# Side-chain replacements in a minibinder for an Acholeplasmataceae NTP pyrophosphohydrolase

The starting design is a 73-residue minibinder that lays its first helix across the strands and neighbouring loops of its target, an Acholeplasmataceae protein annotated as a Zn-finger-containing NTP pyrophosphohydrolase.

Target sequence, possibly a single domain: MSYISDIRKFVNHAPIFMPASAAIIVKYDKILLQQRSDNLKWGLHGGSMELGETLEETLIREVKEETNLDILSYCFFKNYSGKDFKITYPNGDVCYVIDHIYVVDQYKGDLKPQKNEVKTLQWFSFDEIPWDDLMHHNKIILKDFMKSLGK

Starting binder sequence: SPLSPDQRQFVRVLGRIAYRMAAYRLEKAGLAGDEAAKRILLKALNNVPPGFTPEQRVELEAIFREGVEEARQ

Early in the helix, the binder's D6 rests on target F76, its Q9 hydrogen bonds to the backbone of target Y74, and its F10 sits among target C75, F77 and S148. Midway, binder V13 and I17 cover target C75 and V26 respectively, while binder R16 and R20 form salt bridges with target D105. Farther along, binder M21 and Y24 meet the target loop around Y28.

All structures and outcomes here are computed, with binding predicted from a model's rating of the interface and never measured. Each step modifies the best design so far, called the incumbent, and is compared with it.

Step 1. What happens when M21A shortens a methionine in the binder's first helix? Result: Predicted affinity increases, and A21 is carried forward. Methionine touches target Y28, D29 and F126, whereas alanine reaches only D29. Binder R16 loses a hydrogen bond to target S73, but binder L14 now meets target S148 and L149, and binder I17 also reaches L149. The smaller residue may let the helix settle against this nonpolar side chain.

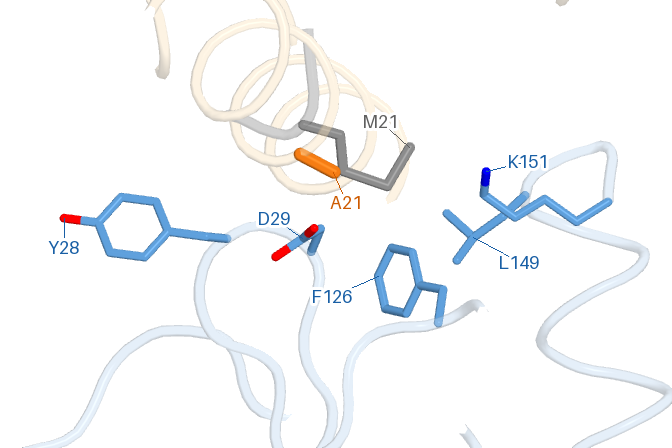
M21A is shown near target Y28, D29, F126 and L149, with the old side chain gray, the new one orange and target residues blue. Throughout, dashed lines are the polar contacts of just the one model drawn; a bond that most other predictions lack is treated as absent in the text.

Step 2. How does the binder fare with F10V and Y24I together? Result: Predicted binding is weaker, so the incumbent stays. V10 keeps target C75 and F77 and adds F76, but misses V103 and S148. I24 gives up the contact with target Y28, and binder R25 loses its salt bridge to target D29. The branched side chains probably lack the reach of the rings, though either replacement could be responsible.

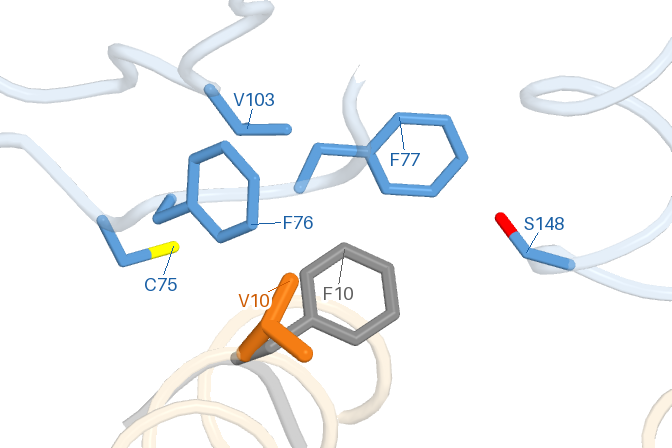
F10V is shown among target C75, F76, F77, V103 and S148.

Step 3. What does D6W do near the start of the helix? Result: The variant is inferior by the score and is set aside. Tryptophan lies against target F76 just as aspartate does, so the large ring finds no new partner. The contacts do not explain the decline.

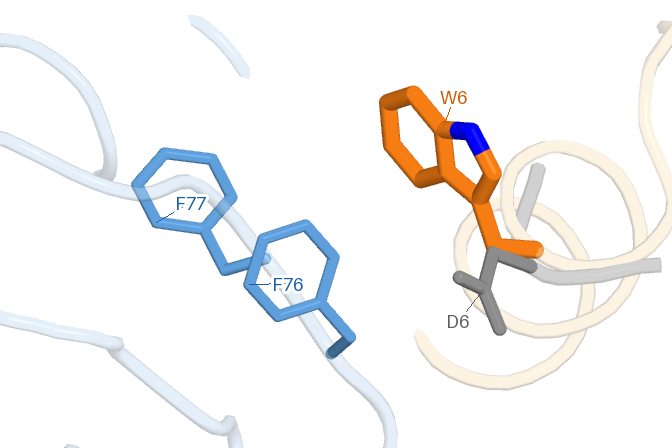
D6W appears beside target F76 and F77.

Step 4. What follows from pairing A21D with R25Q? Result: The modelled interface deteriorates, and neither is kept. D21 gains contact with target F126 and a salt bridge to target K151. However, Q25 abandons the arginine's salt bridges to target D29 and D127, and binder L14 leaves target L149. Adding negative charge while removing positive charge plausibly suits these acidic loops poorly.

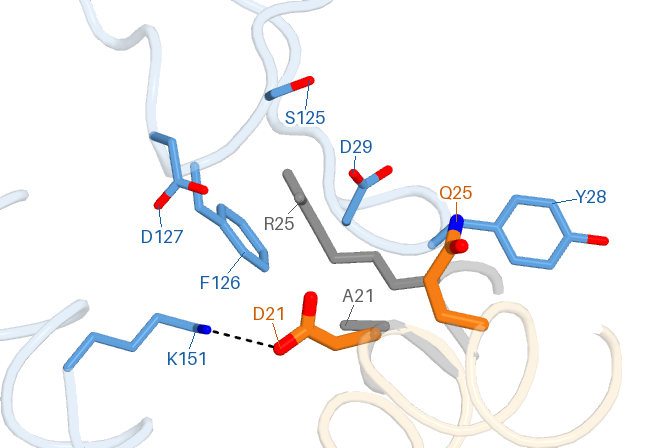
A21D and R25Q are drawn with target D29, F126, D127 and K151.

Step 5. How do D6Q and R20L affect the design? Result: Predicted affinity decreases, leaving the incumbent in place. Q6 loses touch with target F76. L20 still lies against target Y28 but, being uncharged, cannot reproduce the arginine's salt bridge to target D105. Either loss may contribute.

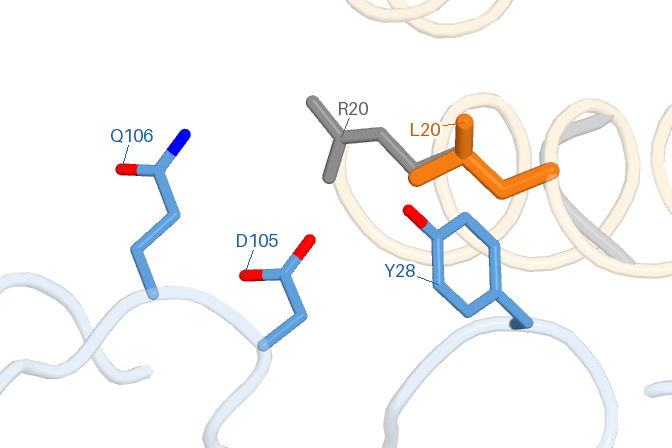
R20L is shown with target Y28, D105 and Q106.

Step 6. What if R16H and R25H exchange two arginines for histidines? Result: Predicted binding is far weaker, and the pair is dropped. In the incumbent, R16 pairs with target D105, and R25 with target D29 and D127. The variant cannot be placed reliably on the target, so its contacts are unknown. Histidine, shorter and mostly neutral, is probably a poor partner for these aspartates.

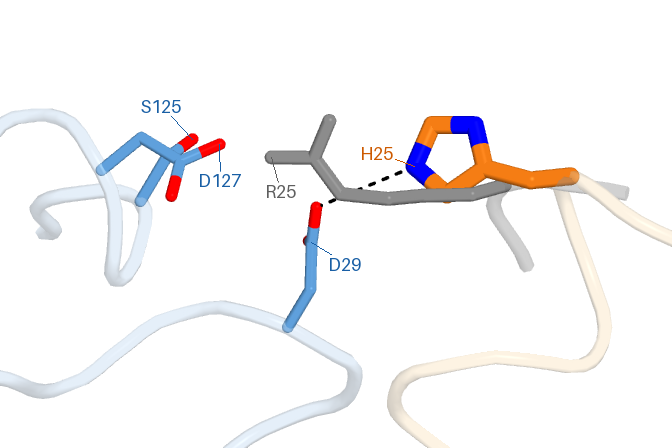
R25H appears near target D29, S125 and D127.

Step 7. What comes of V11R, at a helix position with no lasting target contact? Result: Predicted affinity increases greatly, and R11 joins the incumbent. The arginine only grazes target S148, and binder I17 loses contact with target L149. Binder K43 also no longer lies close to target K151, which may ease repulsion between the lysines, but the contacts do not fully explain so large a gain.

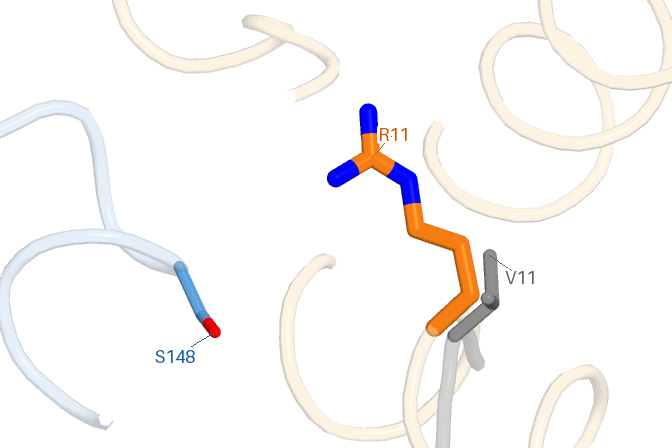
V11R is shown beside target S148.

Step 8. How does the design respond to A18N, midway along the helix? Result: The modelled interface deteriorates sharply, and the incumbent stands. Unlike alanine, asparagine reaches the target, hydrogen bonding to the backbone of its L149. Binder V13, I17 and R20 gain packing, but binder D6, Q9 and F10 lose packing with target F76, C75 and V103 respectively. This suggests a shift that loosens the start of the helix.

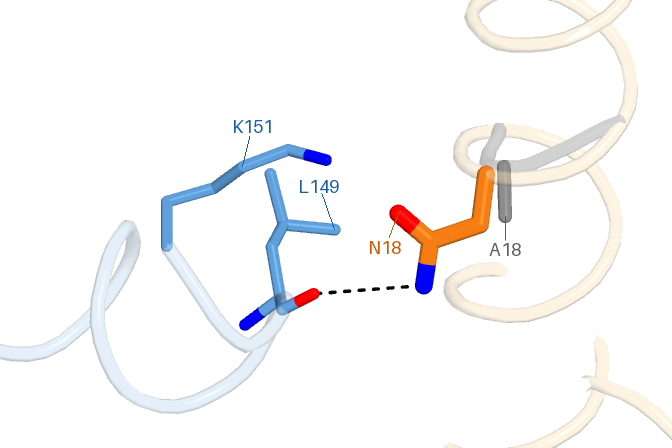
A18N is drawn with target L149 and K151.

Step 9. What is the effect of A21L? Result: Predicted binding is much weaker, so A21 remains. Leucine keeps target D29 and adds F126, while binder K43 and N47 gain hydrogen bonds to the target backbone. Meanwhile, binder F10 loses target V103 and F145, and binder L14 loses target L149. As with methionine, bulk here seems to compromise nonpolar packing elsewhere.

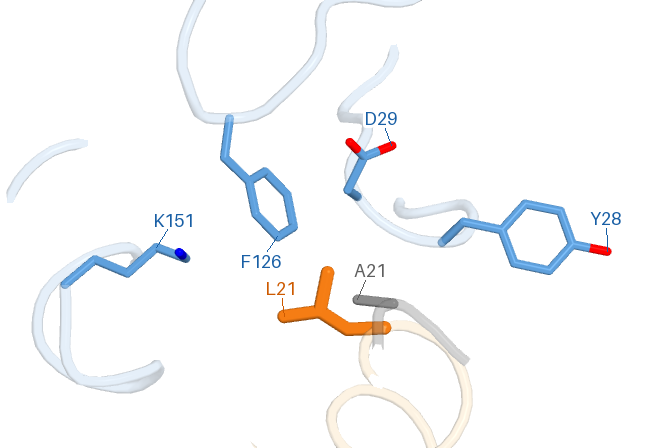
A21L appears among target Y28, D29, F126 and K151.

Step 10. What does V13R do in the middle of the interface? Result: Predicted affinity decreases, and valine is retained. Valine touches target C75 and D105. Arginine keeps the first contact, forms a salt bridge with the second residue and hydrogen bonds to target S73. These contacts alone do not explain the loss, though drawing a charged group out of water may cost more than the bonds return.

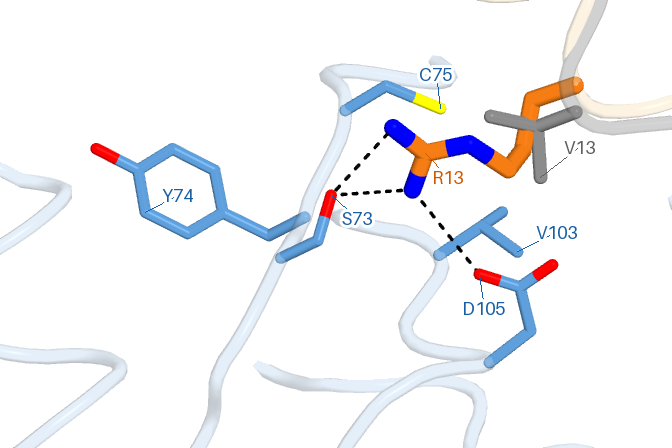
V13R is shown with target S73, C75 and D105.

Step 11. What happens when A18N is combined with L41A, in the binder's second helix? Result: The modelled interface improves, and both enter the incumbent. N18 again bonds to the backbone of target L149. Binder I17 gains target F126 and L149, and binder N47 bonds to the backbone of target K147, although binder V13 leaves target D105. Comparison with step 8 shows that L41A makes the difference when N18 is present. Neither L41 nor A41 holds a target contact, so the effect may come through the binder's internal packing.

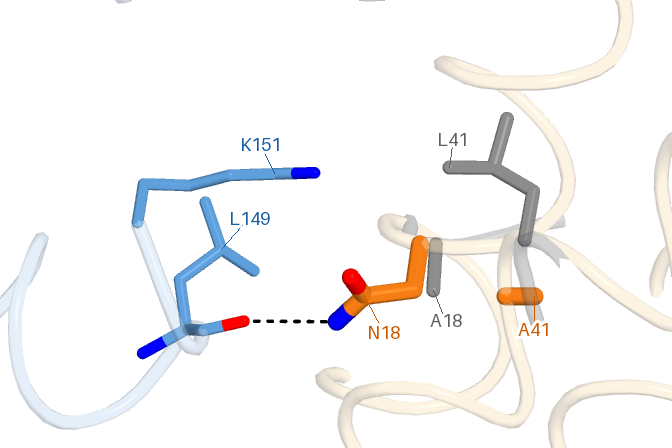
A18N and L41A are shown with target L149 and K151.

Step 12. How does N18D, exchanging an amide for an acid, compare? Result: It is far inferior by the score and is discarded. No dependable bound arrangement emerges. Aspartate cannot donate a hydrogen bond as asparagine presumably does to the backbone of target L149, and its charge may be unwelcome beside a carbonyl oxygen.

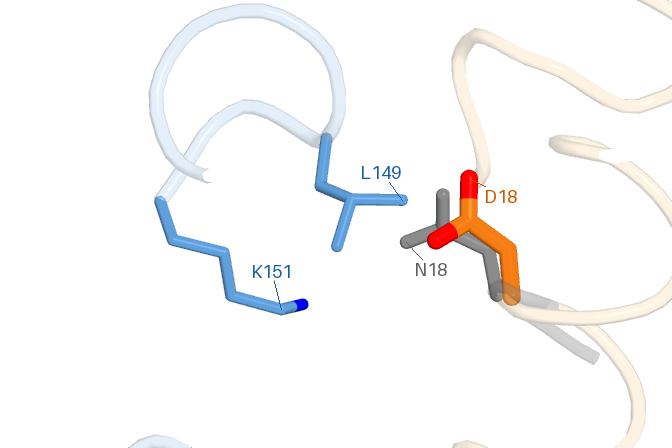
N18D appears next to target L149 and K151.

Step 13. What do two lysines, R20K and A21K, bring? Result: Predicted affinity decreases steeply, and the incumbent is unchanged. K20 touches target Y28 but lacks the salt bridge to target D105. K21 spreads over target Y28, D29 and F126, bringing its positive charge near target K151. Binder L14 and I17 lose some packing, and binder N18 loses its hydrogen bond. Crowding, repulsion and the missing salt bridge could all matter.

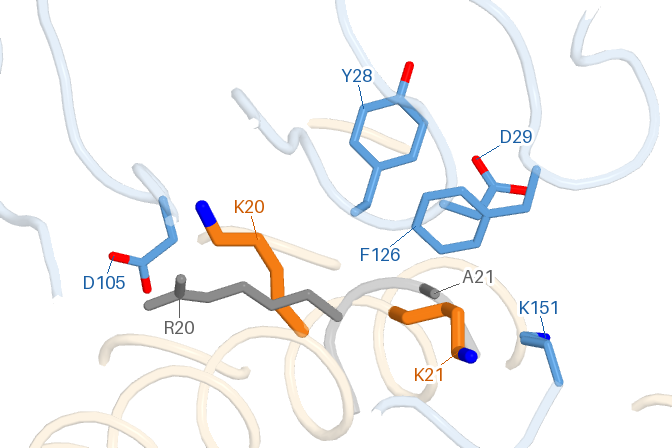
R20K and A21K are drawn with target Y28, D29, D105, F126 and K151.

Step 14. What if D6A trims the aspartate to a methyl group? Result: The modelled interface deteriorates greatly, so D6 stays. Alanine does not hold target F76, and binder Q9, F10 and I17 lose packing with target C75, V103 and F126 respectively. Binder R20 and E70 gain contact with target Y28 without making up the deficit. Since tryptophan also falls short, aspartate may help position the start of the helix beyond simply touching the target.

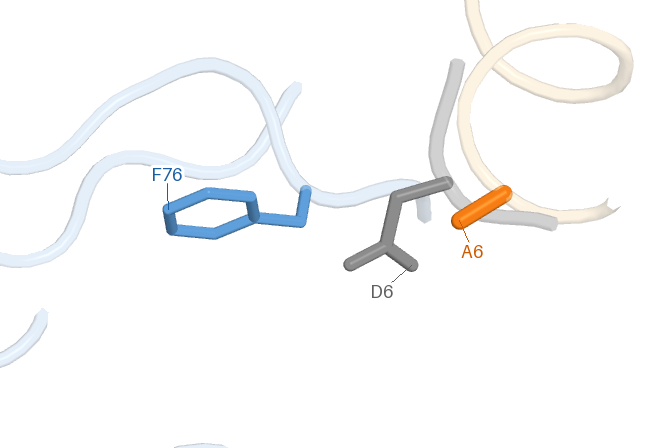
D6A is shown beside target F76.

Step 15. How does the binder fare with D6G plus I17R? Result: Predicted binding is far weaker, and neither is adopted. The model cannot settle on a placement. In the incumbent, I17 occupies a largely nonpolar patch including target V26, F126 and L149, where a charge probably fits badly. Glycine, for its part, has no side chain to offer target F76 and may loosen the helix.

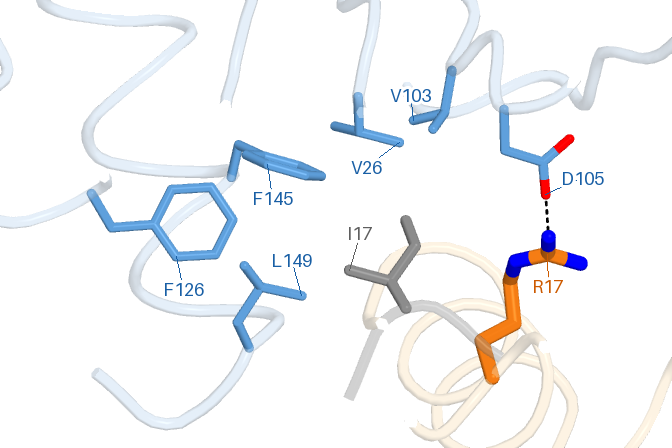
I17R appears among target V26, D105, F126 and L149.

Step 16. What is the outcome of Q9I with L14F? Result: The pair is greatly inferior by the score and is not retained. The bound position is too uncertain to assign contacts. Isoleucine's side chain cannot make glutamine's hydrogen bond to the backbone of target Y74, and phenylalanine may be too bulky where leucine meets target S148 and L149. Their effects cannot be separated.

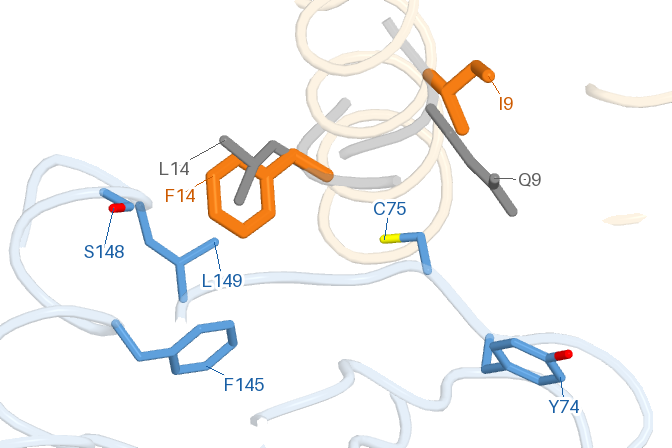
Q9I and L14F are shown with target Y74, C75, F145, S148 and L149.

Step 17. What does A21E do beside the target's loops? Result: Predicted affinity decreases sharply, and alanine is kept. Glutamate retains target D29, adds F126 and forms a salt bridge with target K151, while binder V13 and R16 also gain contacts. Yet binder D6 leaves target F76, and binder F10 loses target V103 and S148. The longer side chain appears to displace the helix despite the charge pairing.

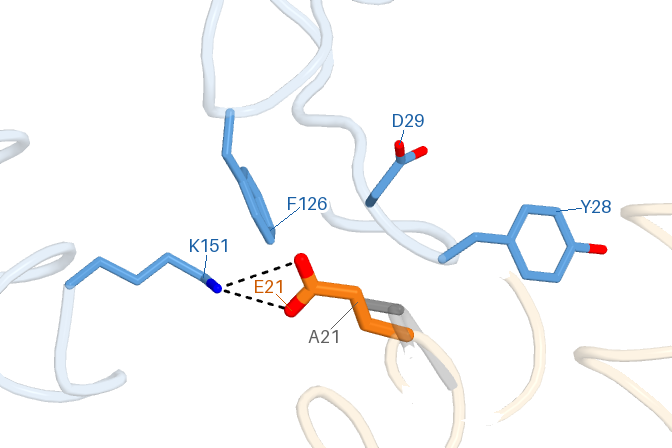
A21E is drawn near target Y28, D29, F126 and K151.

Step 18. What happens when A21L is accompanied by Y24Q? Result: Predicted binding is much weaker, and the incumbent holds. L21 adds target Y28 and F126. Q24 keeps target Y28 but lacks the tyrosine's contact with target D29 and hydrogen bond to target K30. Binder R16 and R20 gain contacts, but binder L14 loses target S148, and binder I17 loses target F126 and L149. Crowding at position 21 is again plausible, though the missing tyrosine may also count.

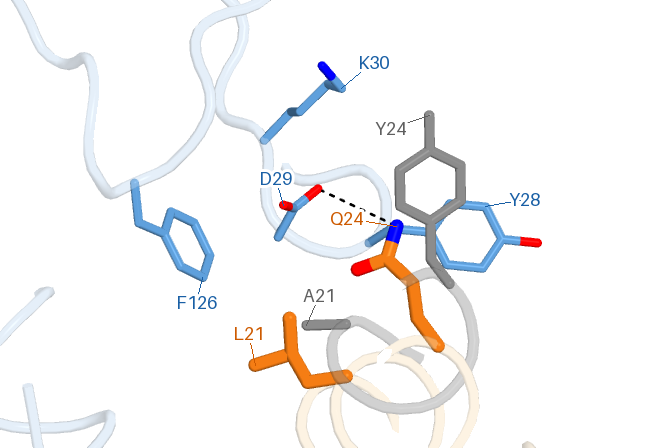
A21L and Y24Q appear with target Y28, D29, K30 and F126.

The best design overall comes from step 11. It carries V11R, A18N, M21A and L41A, and its predicted binding is far stronger than that of the start, with a confidently modelled interface.

Final binder sequence: SPLSPDQRQFRRVLGRINYRAAAYRLEKAGLAGDEAAKRIALKALNNVPPGFTPEQRVELEAIFREGVEEARQ

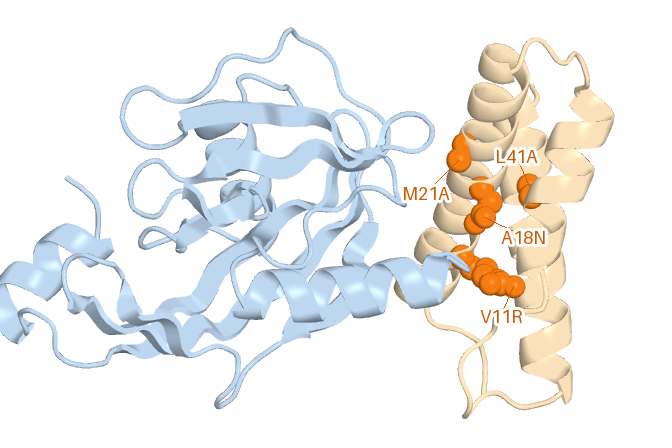
The final complex shows the target in pale blue, the binder in pale orange and the side chains that differ from the start as orange spheres.

The predictions favor a helix with a nonpolar centre: aromatic F10 against target C75, F77, V103 and F145, compact V13 on target C75, and aliphatic L14 and I17 around target L149, with I17 also reaching target V26 and F126. At the ends, they favor binder D6 against target F76, binder Q9 bonding to the backbone of target Y74, and binder Y24 spanning target Y28 to K30.

Around this centre, the preferred design uses arginines at 16 and 20 for target D105 and at 25 for target D29 and D127. Support for these, and for binder positions 9, 10, 14, 17 and 24, comes from modelled contacts and paired replacements, so their individual weight is uncertain. Arginine is strongly favored at binder position 11 despite minimal contact, and binder N18 is favored only alongside A41, where it and N47 bond to the target backbone.

The predictions also favor keeping binder position 21 as small as alanine. They disfavor replacing binder D6, putting arginine at 13 or aspartate at 18, and gaining a hydrogen bond or salt bridge at the expense of packing along the helix.